# Designing a minibinder against a BTB domain-containing protein

Our target is a BTB domain-containing protein from Pancrustacea.

Target sequence: MGNDLREFCLRWNNHHNTLISVLDTLLMKERLVDVTLAAEGQFINVHRIVLFACSQYFEELLSQLPDKQAVVFLKDVQFVDLKALVDYMYRGEVNVSQDRLNIFLETAYALKIKGIALSG

Starting binder: GEAERRRVEEAAREFFRQASEYKVKKYGLSKREERRANRGLEKARKRLMRMYDSGEIVVAVFDKKEALQ

Computed backbone of the complex, before any changes:
Amino acid sequence: MGNDLREFCLRWNNHHNTLISVLDTLLMKERLVDVTLAAEGQFINVHRIVLFACSQYFEELLSQLPDKQAVVFLKDVQFVDLKALVDYMYRGEVNVSQDRLNIFLETAYALKIKGIALSG
Amino acid sequence: GEAERRRVEEAAREFFRQASEYKVKKYGLSKREERRANRGLEKARKRLMRMYDSGEIVVAVFDKKEALQ
Repeated sequence: MGNDLREFCLRWNNHHNTLISVLDTLLMKERLVDVTLAAEGQFINVHRIVLFACSQYFEELLSQLPDKQAVVFLKDVQFVDLKALVDYMYRGEVNVSQDRLNIFLETAYALKIKGIALSG
Repeated sequence: GEAERRRVEEAAREFFRQASEYKVKKYGLSKREERRANRGLEKARKRLMRMYDSGEIVVAVFDKKEALQ
């Protein structure tokens, strides 16, 4: 087995954090955005790849859509909860007040957001 | 199908109706700053409406109540 030239491991420390910060910058500057999420007359321009990675609903939806700019109208979703979900998807965490927590989690459950533990 | 197109059209109408009623009001902004922010918002909404009307974008509807049933 291991019979060739010696190998060297080159490692980028903080690789994950660097990529996450780039995605957050692209969100804030609306660079490379290709999906619009619309709720309550407001909207957020986001990245298909982030939605795909963080939500089973968007994974299924976006797999079926043409490779074009997309608008998703989110019926019965409050914009404050949508904004919090977007922040969660891009940063892996979000602060939610106690009086909003149940509605936020309900919305996250409806969109099948990954990483949030909801009892089944 | 035709049912899905009607759902999309209904959701879009409701969204743009709500958008027409939304105004930026933020403590600490001058009246000039509020007017500038609201003009920018209106411009962005008109751009989104033109994209929707053009048929050049893909449109979908997520219904939260339906998803929770």

Every structure and binding effect here is predicted from computer models, and none is measured.

## The binder's first and third helices

We begin with binder Tyr22 to Phe, Lys64 to Arg, Lys65 to Phe and Leu68 to Tyr. The predicted effect is strongly unfavorable for binding. Arg64 keeps the salt bridge to target Glu106 but loses the hydrogen bonds to Lys75 and Thr107, while Tyr68 lets go of target Ala110. The bulkier residues may unseat the third helix.

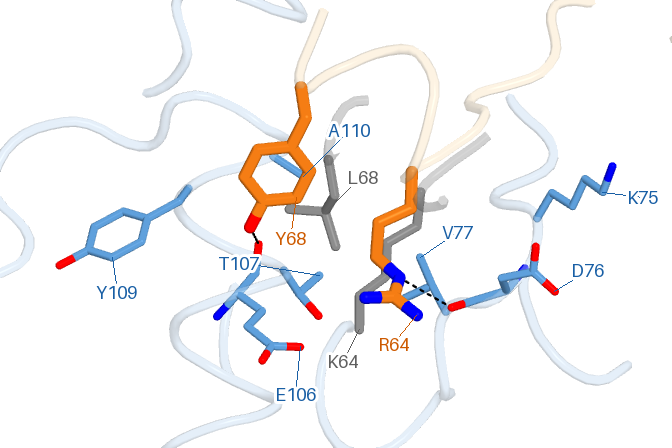
Lys64 to Arg and Leu68 to Tyr, old side chains gray and new ones orange, with target residues including Lys75, Glu106 and Ala110 in blue. Here and below, any dashes link polar atoms that lie close in one sampled model; the discussion ignores those that don't recur across predictions.

Now take Ala12 to Ile, Phe15 to Tyr, Ala19 to Arg and Leu68 to Pro. Predicted affinity comes out far behind the starting design, our incumbent. The variant cannot be placed reliably, so we can only speculate: position 12 may crowd target Phe73, or proline may disrupt the third helix.

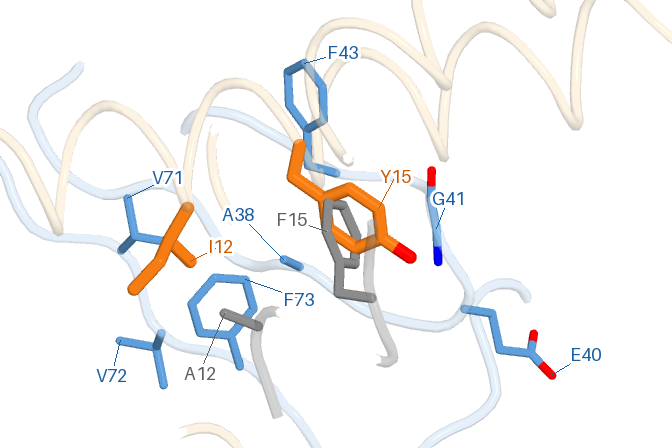
Phe15 to Tyr and Ala12 to Ile, overlaid on the earlier pose near target Ala38, Phe43 and Phe73.

Look at Phe15 to Ile, Arg45 to Asp, Ile57 to Phe and Leu68 to Ser. The prediction is greatly reduced binding, again without a trustworthy pose. In the incumbent, Phe15 spreads over the target's turn around Gly41, and Leu68 rests on target Tyr109 and Ala110. Smaller replacements plausibly cover both patches poorly.

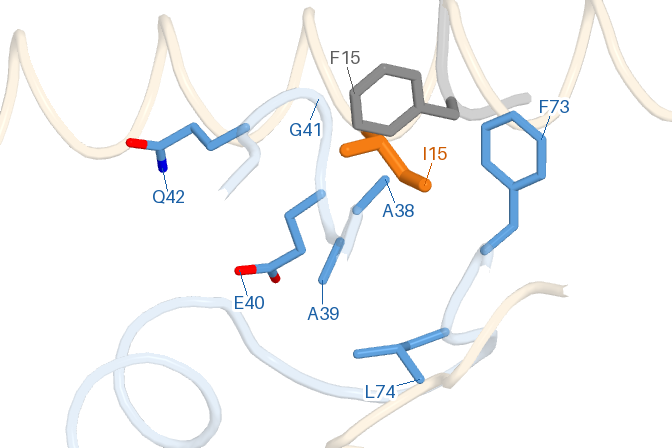
Phe15 to Ile, overlaid on the earlier pose near target Ala38, Gly41 and Phe73.

## The binder's loop, strand and neighboring helices

Next come Tyr22 to Phe, Ala44 to Arg, Asp53 to Glu and Val58 to Pro. The computed effect is favorable for binding. Arg44 forms a salt bridge with target Glu30 and leans on Phe43. Pro58 still nestles against target Leu65, Pro66, Lys68 and Ala70. Lacking an amide hydrogen, it gives up the backbone bond to target Gln69, but it may stiffen the loop. We cannot separate these contributions, and all four mutations carry forward.

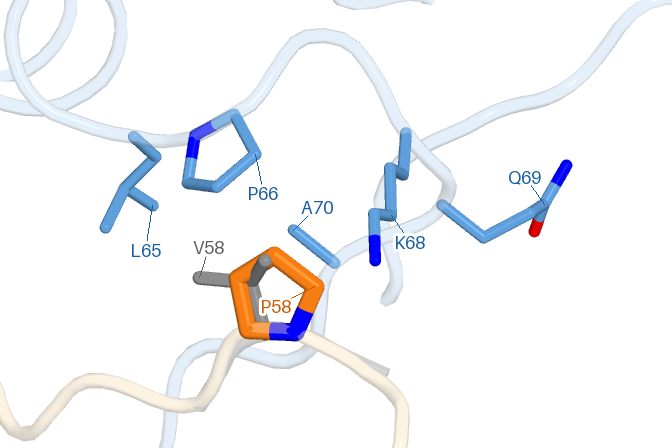
Val58 to Pro beside target Leu65, Pro66, Lys68, Gln69 and Ala70.

To this we add Ala12 to Met, Phe16 to Val, Gln18 to Arg and Asp63 to Pro. Expected affinity falls far behind the incumbent's, and the new contacts are too uncertain to read. Positions 12 and 16 both touch target Phe73 in the incumbent. Proline cannot make Asp63's salt bridge to target Lys75, and might also distort the binder's strand.

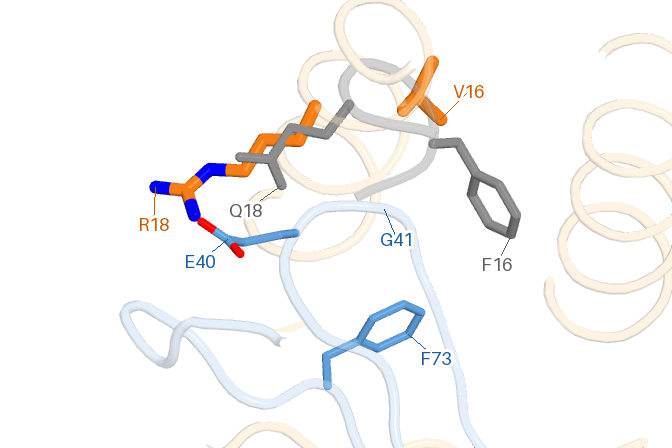
Gln18 to Arg and Phe16 to Val near target Glu40, Gly41 and Phe73.

Consider Lys23 to Tyr with Arg45 to Phe. The prediction is greatly enhanced binding, yet neither new side chain holds a steady contact with the target. Elsewhere, binder Leu48 reaches target Phe73 and binder Gly55 gains a backbone hydrogen bond to target Lys68, while Arg44's salt bridge and some packing by Phe15 and Phe16 disappear. The helices may settle differently, but the contacts do not clearly explain the gain. Both mutations join the incumbent.

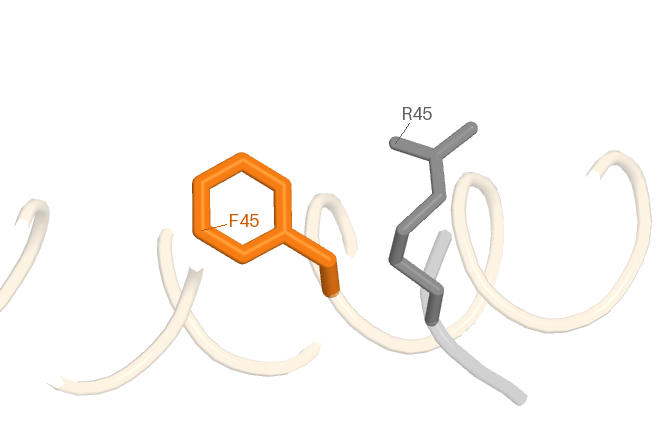
Arg45 to Phe, with the old binder overlaid on the new pose and no target residue near enough to draw.

Then we have Tyr23 to Leu, Arg32 to Lys, Ala37 to Leu and Arg39 to Lys. The modelled effect is roughly neutral for binding. None of these positions engages the target steadily, before or after, which probably explains the tolerance. The incumbent stays.

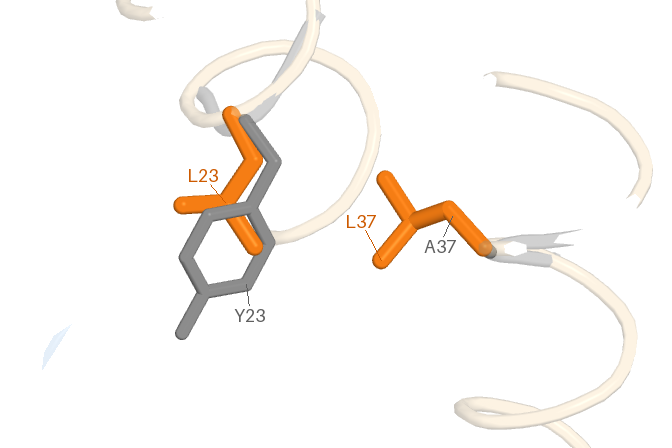
Tyr23 to Leu and Ala37 to Leu, with no target residue near enough to draw.

## Around the target's Phe73 strand

Take Ala11 to Arg with Phe62 to Leu. Predicted affinity comes out behind the incumbent's. Binder Phe62 sits in a hydrophobic pocket of target Tyr57, Leu74, Val77, Ala110 and Leu111. Leucine no longer reaches Val77 or Ala110, suggesting an underfilled pocket. Arg11 also brings a positive charge against target Lys75, so either mutation could contribute.

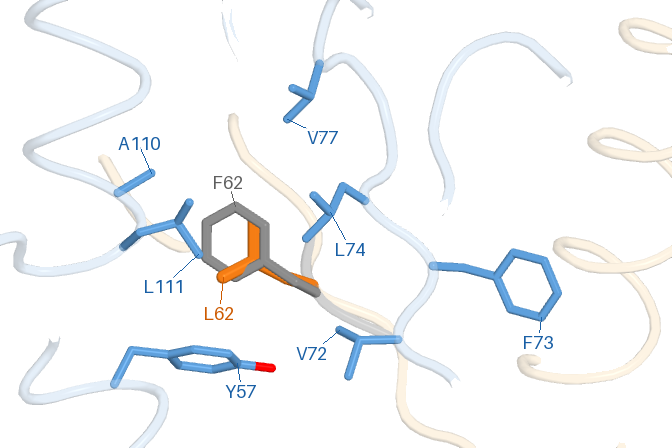
Phe62 to Leu among target Tyr57, Leu74, Val77, Ala110 and Leu111.

We turn to Ala11 to Leu, Phe15 to Met, Ala19 to Gly and Leu48 to Ile. The prediction is sharply reduced binding. Met15 keeps target Ala38 and Phe73 but loses Ala39, Gly41 and Gln42, and Gly19 only grazes target Gly41. New packing by the second helix on target Phe43 apparently cannot make up for the looser hold on this turn.

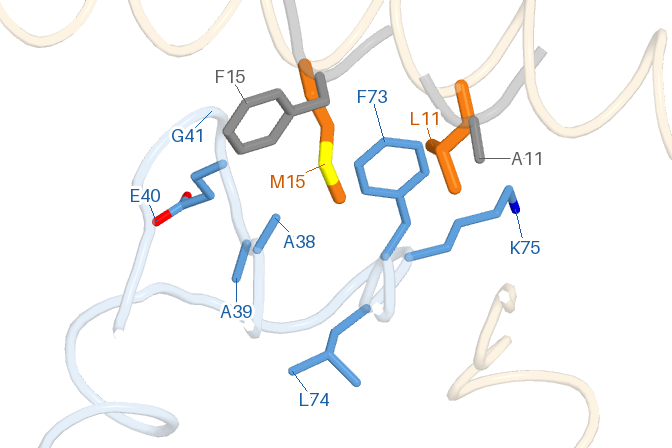
Phe15 to Met and Ala11 to Leu near target Ala38, Gly41, Phe73 and Lys75.

Next are Asp63 to Thr and Lys64 to His. The computed effect is unfavorable for binding. Thr63 still touches target Lys75, but without a salt bridge. His64 keeps a hydrogen bond to target Thr107 while losing the Glu106 salt bridge and the backbone pairing with Lys75. Complementary charges seem useful here.

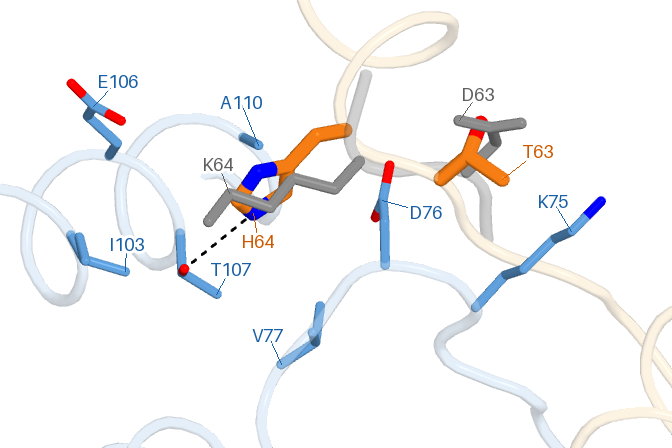
Lys64 to His and Asp63 to Thr near target Lys75, Asp76, Glu106 and Thr107.

With Phe22 to His and Ala60 to Val, expected affinity comes out about even with the incumbent's. His22 lies against target Gln42, as phenylalanine does. Val60 preserves the backbone bonds to target Val71 and Phe73 and extends its packing from Leu61 to Leu65. The added contact brings no clear benefit, and neither mutation is kept.

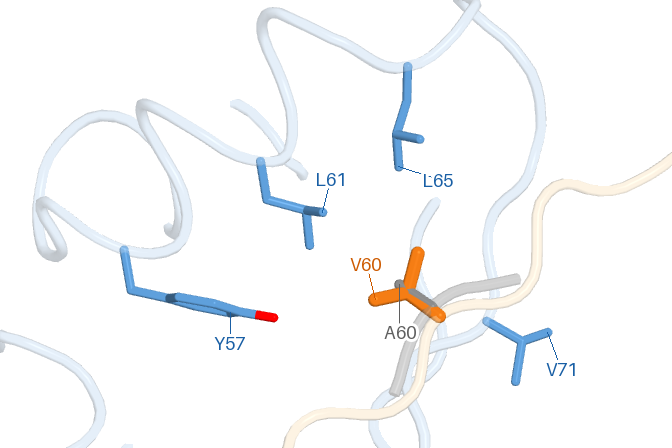
Ala60 to Val beside target Tyr57, Leu61, Leu65 and Val71.

## The target's Tyr57 pocket and Gly41 turn

Look at Phe62 to Glu with Ala67 to Val. The prediction is much weaker binding. Glu62 keeps the strand paired and hydrogen-bonds to target Tyr57, but abandons Leu74, Val77, Ala110 and Leu111. Putting a charge in this greasy pocket probably costs more than Val67's added packing on target Tyr57 returns.

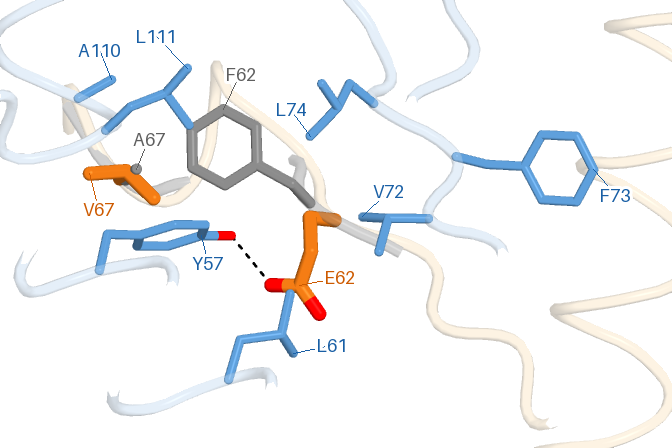
Phe62 to Glu and Ala67 to Val near target Tyr57, Leu61, Leu74 and Ala110.

Now come Ala19 to Arg, Glu56 to Pro, Val59 to Ile and Phe62 to Met. The modelled effect is unfavorable for binding. Arg19 gains a hydrogen bond to the backbone of target Gly41, and Ile59 reaches target Val71. However, Met62, like leucine, misses target Val77 and Ala110, and Phe15 loses target Ala39. Hydrophobic character alone may not satisfy the pocket.

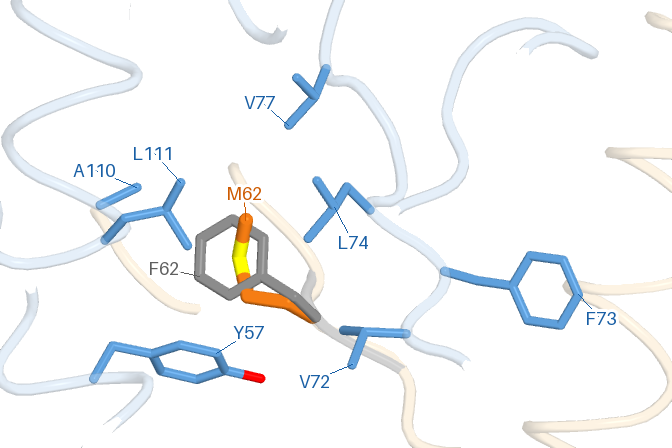
Phe62 to Met among target Tyr57, Leu74, Val77, Ala110 and Leu111.

For Phe15 to Met with Leu68 to Val, predicted affinity trails the incumbent's. This time methionine covers the target's turn broadly, though a flexible chain may hold it less well than a ring. The clearer loss is at the shorter Val68, which retains target Glu106 but not Tyr109 or Ala110.

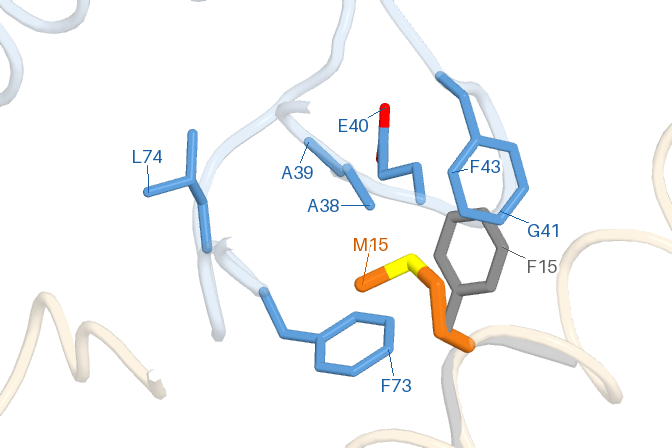
Phe15 to Met near target Ala38, Ala39, Gly41, Phe43 and Phe73.

Consider Glu56 to Met with Phe62 to Glu. The prediction is greatly reduced binding. Position 56 only brushes the target either way. Glu62 again trades hydrophobic packing for a hydrogen bond to target Tyr57, while binder Asp63 loses its salt bridge and Lys64 its hydrogen bond to target Thr107. Seeing this with a different partner mutation makes Glu62 the likely cause.

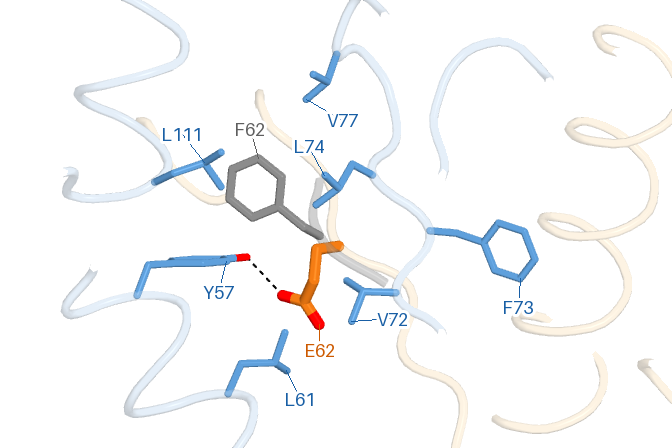
Phe62 to Glu among target Tyr57, Leu61, Leu74, Val77 and Leu111.

## Beside target Phe73 and Lys68

We move to Ala12 to Leu with Gly55 to Ala. The computed effect is unfavorable for binding. Leu12 still meets target Phe73, and Ala55 keeps the backbone bond to target Lys68, so the contacts offer no explanation. Crowding at position 12 or strain in the loop is possible.

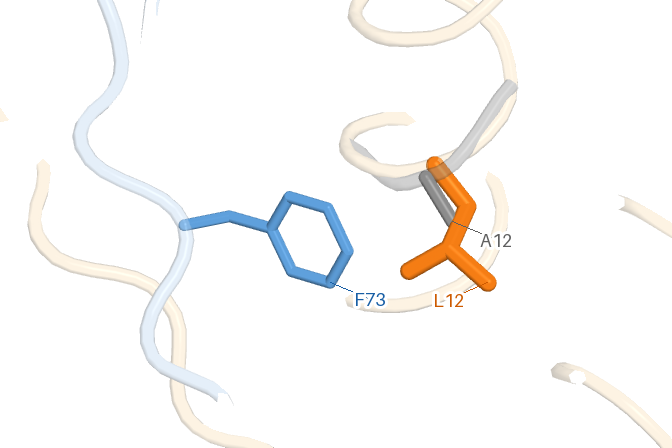
Ala12 to Leu beside target Phe73.

## What this target wants

The best design overall is: GEAERRRVEEAAREFFRQASEFYVKKYGLSKREERRANRGLEKRFKRLMRMYESGEIPVAVFDKKEALQ

It carries Tyr22 to Phe, Lys23 to Tyr, Ala44 to Arg, Arg45 to Phe, Asp53 to Glu and Val58 to Pro. Its interface is confidently modelled, and its predicted binding is far better than the starting design's.

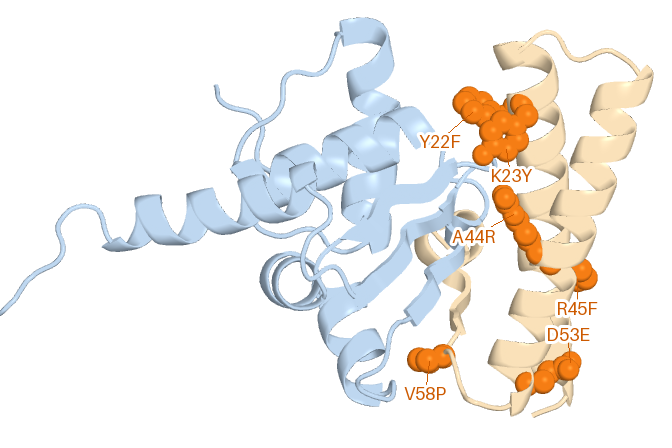
The final complex, target pale blue and binder pale orange, with side chains that differ from the start as orange spheres.

The predictions favor a binder whose strand pairs with the backbone of target Val71, Phe73 and Lys75. They favor a large aromatic, Phe62, in the target's Tyr57 pocket and another, Phe15, across its Gly41 turn. Around these, binder Asp63 and Lys64 complement target Lys75 and Glu106, and binder Leu68 supplies the hydrophobic reach to target Tyr109 and Ala110. The predicted gains leave all these residues in place, and come with Pro58 and its companion mutations, then aromatics at positions 23 and 45.

Because mutations always come in groups, each preference is an inference. With that caution, the predictions argue against charged or smaller side chains at binder position 62, replacing Phe15 or Leu68, enlarging Ala11 or Ala12, and giving up the salt bridges at positions 63 and 64.